# Shaping a nanobody against a VapC toxin

A phenylalanine on one helix of the target forms, with the leucine beside it, a greasy patch in a site otherwise rich in arginine. The target is a VapC family toxin of a type II toxin-antitoxin system from an unclassified Saccharopolyspora, and the binder is a 120-residue nanobody. All structures and binding effects here are computed predictions, not measurements.

Target sequence: MKQYLVDTSVWIDFLRGIPGGSHDVMKDLGQDTDCIATTEPVIMELRAGAVGTRLARIEGTLNRFAQLGVQPTTDFFVAADLYRQVRRNGNTVRSMVDCLIAAVAIRTGATLVHRDRDYALLADIATELRVRSALD

Starting nanobody: QVQLVESGGGLVQAGGSLRLSCAASGSIYDILVMGWYRQAPGKQREVVATSFDEDDLEYADSVKGRFTISRDNDKNTVDLQMNNLKPEDTADYYCRALILTRSGKLDWYWGQGTQVTVSS

Here is the predicted structure of the unmutated complex.
């Protein structure tokens, strides 16, 4: 079964019902708990942005999806290397968390669903990173 | 199978009040978001009010102070109390909800709509 690791911004758009690419991609994926995955850094960002009672609903919802766990030494090492490679290539990724999410996707073979150009930059230097853009 | 069913639409004079209700039914595990949208003739569908939870409510600027959304998590219903109605509120009103089904599908659902006509 192919797994889709859904990035924070795509989750936010979908959970708020915002029309556009994020909504369209999530509908295409079938929105099955077995197909769609989370990871701790995505959950961390969603929790940090949640307010009031919405936090409890996000927790309940996300616990129903597959979780691709961070492997502490391995994923952090790969994340740092990705960051350096993008900079060596003349670009920059604005968040080390994005690099960590990409490292999880690379290690697990999951397709990373995103709407941020930083992941396109990461995919340019890391051919093993599978991405699906929600920008269009 | 999940269904959203609206009720309470009709014809009302300007300045009047109307209450819409929407009930969700089917194989539901949890309802994350419920809300109301409307579509006037020749216009795009627009959000009117959203209940992200009982105490996390958002309103379109055009209805603030006149409309009140309320949600009953025990009955899986969302109501829209519409006061001081104006002719420009004339539209088809649709219930929309983000629902996690017992089979594990998480998706947005629409109701069939209910017509509101505000006469001058």
């Amino acid at each position: 079964m192919k797994q889709y690791l859904v990035d924070t911004s795509v989750w936010i758009d979908f959970l708020r019902g915002i029309p556009g690419g994020s909504h369209d991609v999530m509908k295409d994926l079938g929105q099955d708990t077995d197909c769609i995955a989370t990871t701790e850094p995505v959950i961390m960002e969603l929790r940090a942005g949640a307010v009031g009672t919405r936090l409890a609903r996000i927790e309940g919802t996300l616990n129903r999806f597959a979780q691709l766990g961070v492997q502490p030494t391995t994923d952090f090492f790969v994340a740092a290397d990705l960051y350096r490679q993008v900079r060596r290539n003349g670009n920059t990724v604005r968040s080390m968390v994005d690099c960590l999410i990409a490292a999880v996707a690379i290690r697990t073979g999951a397709t990373l669903v995103h709407r941020d150009r930083d992941y396109a930059l990461l995919a340019d230097i890391a051919t093993e990173l599978r991405v699906r853009s929600a920008l269009d | 199978q999940v269904q959203l069913v609206e009720s309470g639409g009709g014809l009302v004079q300007a300045g009047g009040s109307l209450r819409l209700s929407c009930a969700a039914s089917g194989s539901i595990y949890d309802i994350l978001v419920m809300g109301w949208y409307r579509q006037a003739p020749g216009k795009q569908r627009e959000v009117v009010a959203t209940s992200f939870d009982e105490d996390d409510l958002e309103y379109a600027d055009s209805v603030k102070g006149r409309f009140t959304i309320s949600r009953d998590n025990d009955k899986n219903t969302v109501d829209l109390q519409m006061n001081n109605l104006k002719p420009e509120d004339t539209a088809d009103y649709y219930c929309r909800a983000l629902i996690l089904t017992r089979s594990g599908k998480l998706d947005w659902y629409w109701g069939q709509g209910t017509q509101v006509t505000v006469s001058s």

Numbering runs sequentially along each chain, not by an antibody scheme. At the start, the binder's CDR3 loop covers target F14 and L15, while CDR1 and CDR2 face target R16, R54, R57 and R64. Each design is built on, and compared with, the best so far, called the working design.

## 1. Design F52Y+D56S

Basically, F52Y+D56S pushes predicted binding upward. In CDR2, the ring at 52 gains a hydroxyl and trades target R16 for L55, staying against R54. Serine 56 rests on target R54 where aspartate formed a salt bridge, and binder D53 loses its bridge to target R57. With these ion pairs gone, the contacts do not readily explain the gain. Both changes are kept.

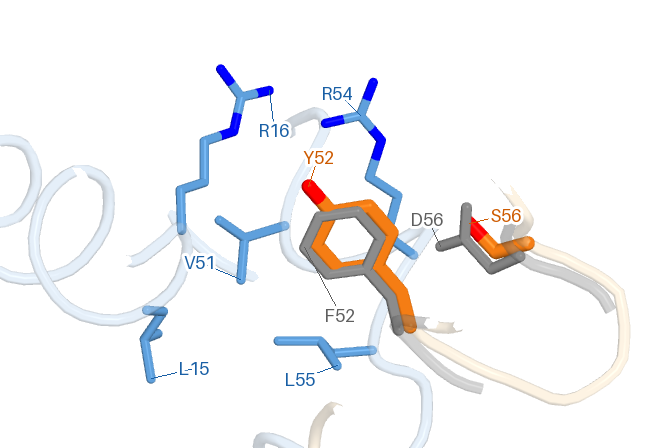
F52Y+D56S near target R16, R54 and L55, with old side chains gray, new ones orange and target residues blue. Only one of the repeated predictions is pictured each time, with dashes for its possible hydrogen bonds; the description keeps to bonds found in a majority of the models.

## 2. Design Y29F+R96Y

In terms of predicted binding, Y29F+R96Y makes the binder far inferior to the working design. Beforehand, Y29 in CDR1 lies against target R64, and R96 in CDR3 hydrogen-bonds to the backbone of target G17. The variant cannot be placed reliably. Tyrosine may fail to replace arginine's hydrogen bond, but the two effects are not separated.

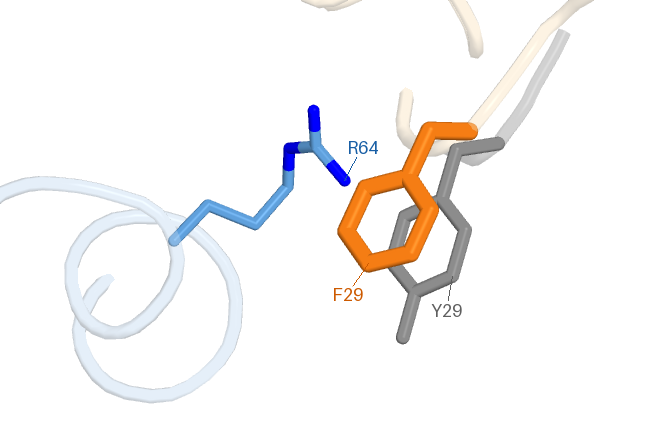
Y29F beside target R64.

## 3. Design L98Y+D107L

Looking at L98Y+D107L, the predicted binding verdict is strongly unfavorable. In the working design's CDR3, L98 sits on target F14 and L15, and D107 pairs with target K27. No trustworthy pose emerges. Leucine cannot keep the salt bridge, and tyrosine may crowd the hydrophobic patch.

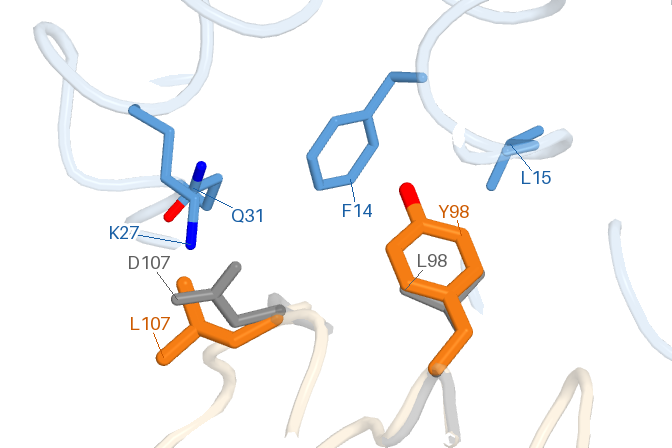
L98Y+D107L laid onto the earlier pose, near target F14, L15 and K27.

## 4. Design L32D+L98W

With L32D+L98W applied, modelled binding is sharply reduced. L32 in CDR1 normally leans on target T61, and L98 on target F14 and L15. The new arrangement is uncertain, but partly burying a charge and accommodating a bulky indole could each be costly.

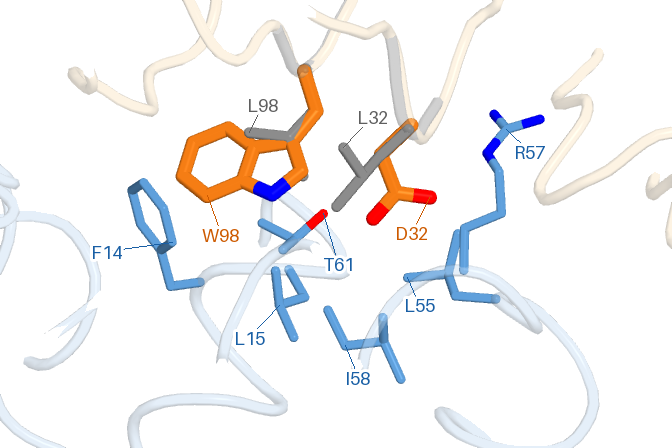
L32D+L98W laid onto the earlier pose, near target F14, L15 and T61.

## 5. Design V33I+L98Q

V33I+L98Q in the binder is expected to lower affinity greatly. V33 in CDR1 only grazes target L15 and L55, whereas L98 covers the greasy patch. The variant has no dependable pose. Glutamine is near leucine in size, so its polarity is a plausible problem, though isoleucine 33 may contribute.

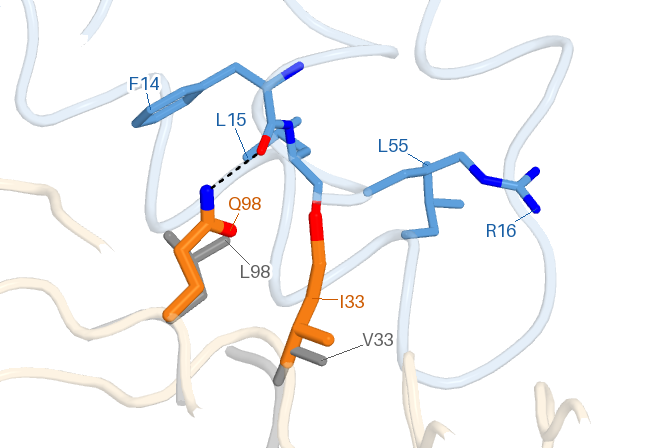
V33I+L98Q near target F14, L15 and L55.

## 6. Design L32Q+G104L+L106E

Versus the working design, L32Q+G104L+L106E is predicted to be much the weaker binder. It replaces the leucines resting on target T61 and F14 with polar side chains, and enlarges a CDR3 glycine that skims target D32 and T33. New contacts are unresolved, but glutamate 106 seems a poor partner for the F14 ring.

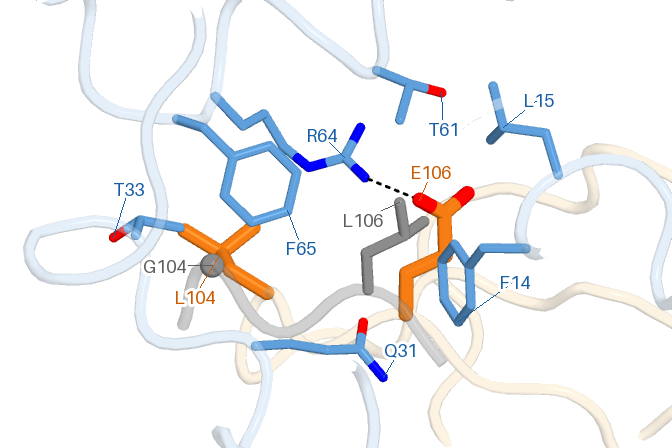
G104L and L106E near target F14, Q31 and T33.

## 7. Design D53A+L106D

Basically, D53A+L106D pushes predicted binding steeply downward. Binder D53 only brushes target R54 and A56, while L106 presses on target F14. No reliable complex results. A carboxylate facing a hydrophobic surface is again a suspect, although the alanine is not tested alone.

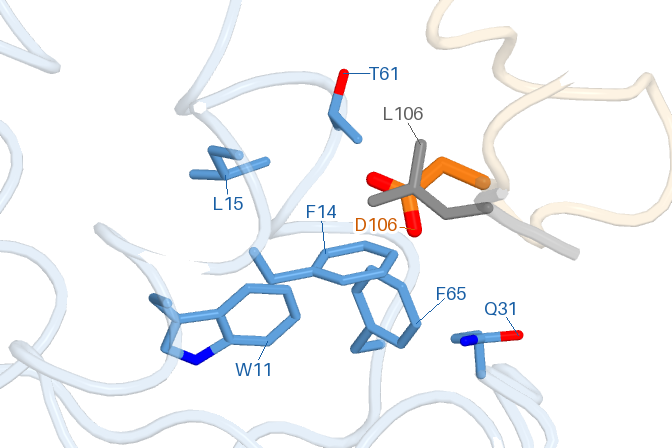
L106D laid onto the earlier pose, near target W11, F14 and F65.

## 8. Design L98M+K105G+L106I

In terms of computed binding, L98M+K105G+L106I leaves the binder far inferior to the working design. Both original leucines touch target F14, and K105 lightly meets target G30 and Q31. The variant's placement is unclear. Methionine and isoleucine remain hydrophobic, so either exact shape matters or glycine loosens CDR3, or perhaps both.

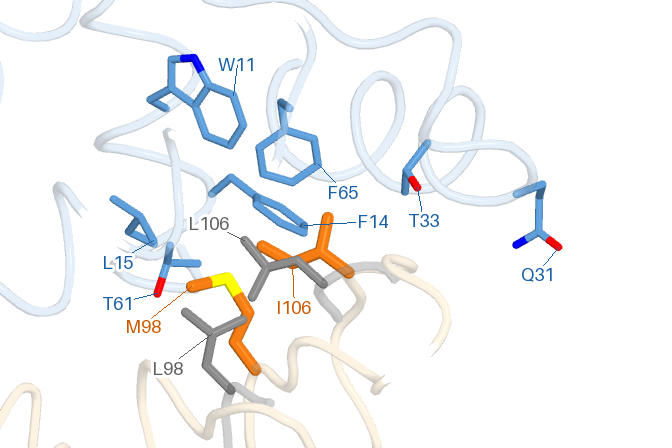
L98M and L106I near target W11, F14 and L15.

## 9. Design Y52R+S56D

Looking at Y52R+S56D, the modelled verdict is unfavorable. Binder Y52 lies against target R54 and L55; arginine keeps only R54, bringing like charges together. Aspartate 56 scarcely reaches R54, which serine contacted. Binder D53 regains its salt bridge to target R57, but binder E58 loses the one it has with R54 in the working design. Repulsion plausibly contributes.

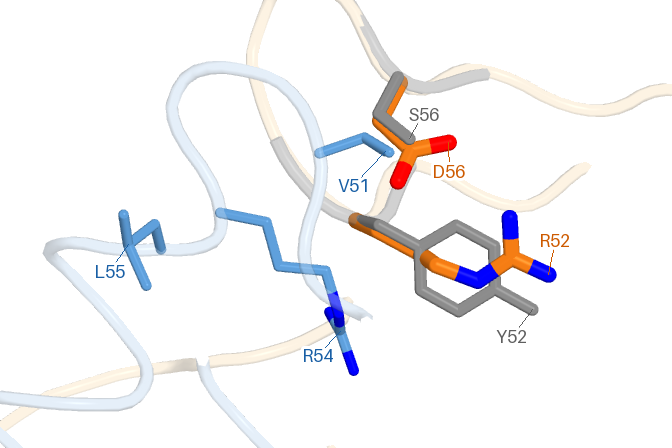
Y52R+S56D near target V51, R54 and L55.

## 10. Design Y52R

With Y52R applied alone, predicted binding is greatly reduced. Arginine leaves target R54 and L55 and hydrogen-bonds to the backbone of target L15, but lies against the positive R16. Binder S56 also loses contact with target R54. In both variants arginine meets a like charge, and the milder loss in design 9 suggests that aspartate 56 partly compensates.

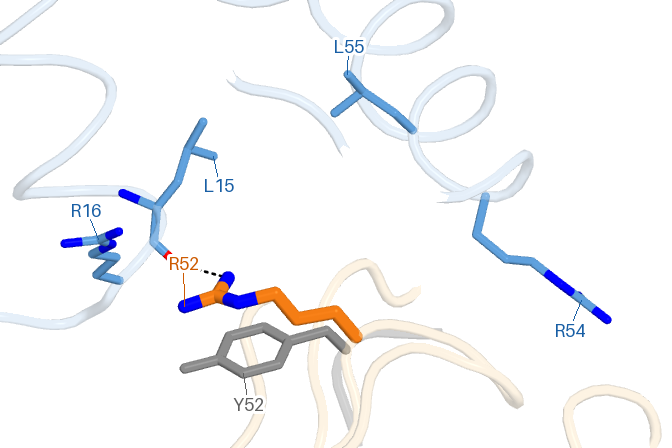
Y52R near target L15, R16 and R54.

## 11. Design E58D+L106N

E58D+L106N is expected to lower affinity severely. It shortens the CDR2 acid that pairs with target R54 and puts an amide where leucine meets target F14. With no credible pose, either could be responsible, though every design replacing L106 so far fares badly.

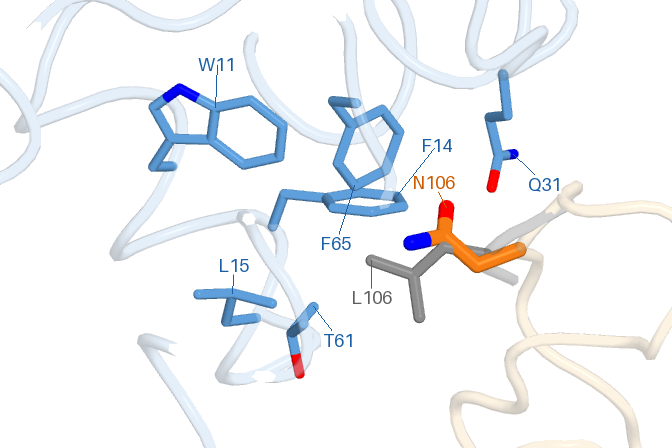
L106N near target W11, F14 and F65.

## 12. Design L32Y+R96T

Versus the working design, L32Y+R96T is predicted to be the weaker binder. Tyrosine 32 still rests on target T61, but threonine 96 loses arginine's bond to the target G17 backbone and finds no steady partner. Binder Y52 lets go of target L55, and binder E58 of target R54. New hydrogen bonds from binder D53 and N73 to target T53 and R57 apparently do not compensate. Design 1 remains the working design.

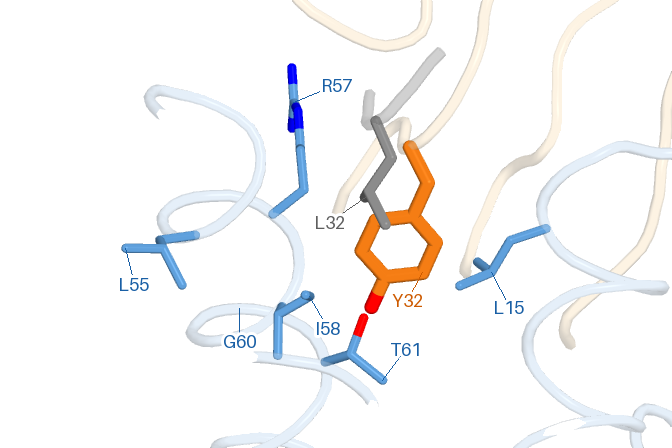
L32Y near target I58 and T61.

## 13. Design D53Q

Basically, D53Q pushes computed binding upward. Where aspartate hardly reached target R54 and A56, the longer, neutral glutamine settles against L55 and R57. Binder L32 and V33 now contact target L15, and binder Y52 moves from target R54 to R16. Closer packing may outweigh the salt bridges lost by binder D30 and E58. The change is kept.

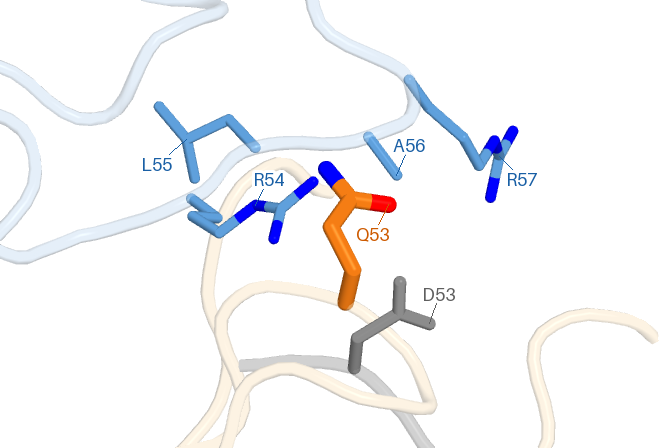
D53Q near target R54, L55, A56 and R57.

## 14. Design Y29F+D30N+Q53D

In terms of predicted binding, Y29F+D30N+Q53D makes the binder superior to the working design. In CDR1, F29 retains the contact with target R64, and N30 the hydrogen bond to target T61. The restored D53 swaps glutamine's packing for hydrogen bonds to the backbone of target A56 and R57. Framework N73 meets target R57, while binder L32 and V33 leave target L15 and binder Y52 leaves target L55.

The best residue at 53 may therefore depend on its neighbors, although no change is isolated here. All three are carried forward.

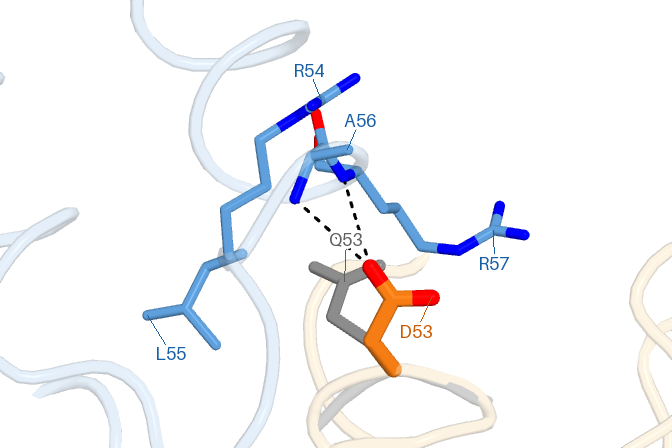
Q53D near target A56 and R57.

## 15. Design Y52F+G104K

Looking at Y52F+G104K, the predicted verdict is favorable. The ring at 52 stays on target R16 and exchanges I58 for V51. Lysine 104 preserves glycine's backbone hydrogen bonds with target T33 and adds a salt bridge to target D34. That pairing is an attractive explanation, but the phenylalanine may share the credit. Both changes are kept.

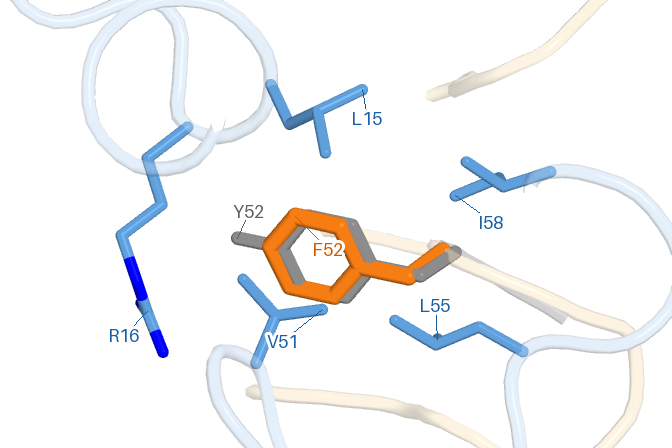
Y52F near target R16, V51 and I58.

## The resulting binder

Design 15 is the best overall and is predicted to bind far better than the start. Positions 52 and 53 return to their original residues, leaving Y29F+D30N+D56S+G104K.

Final sequence: QVQLVESGGGLVQAGGSLRLSCAASGSIFNILVMGWYRQAPGKQREVVATSFDEDSLEYADSVKGRFTISRDNDKNTVDLQMNNLKPEDTADYYCRALILTRSKKLDWYWGQGTQVTVSS

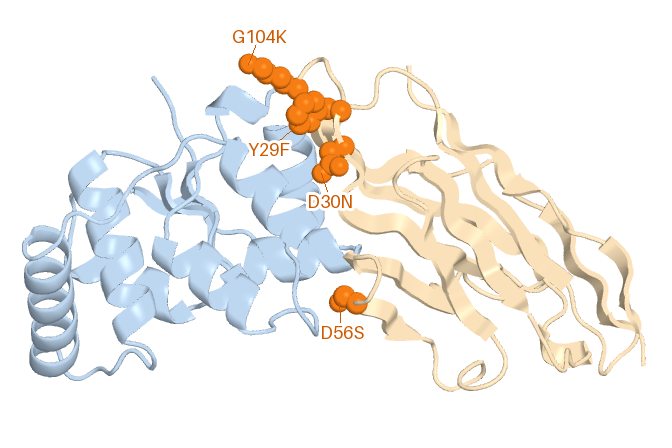
The final complex, with the target pale blue, the binder pale orange and side chains that differ from the start as orange spheres.

## What this target wants

The predictions favor a hydrophobic CDR3 over target F14 and L15, with leucines at 98 and 106 alongside W108, which is never varied. Polar contacts surround it: binder R96 to the target G17 backbone, binder D107 to target K27, and binder K104 to target D34.

In CDR2 they favor an aromatic ring at 52, a small polar serine at 56, and aspartate or glutamine at 53 according to context, with E58 pairing with target R16. In CDR1, the favored design sets F29 against target R64, and N30 and L32 against target T61. More acid is not automatically better, despite the target's arginines.

The clearest thing to avoid is arginine at binder position 52. The predictions also disfavor replacing R96, L98 or L106, although that evidence comes entirely from combined changes.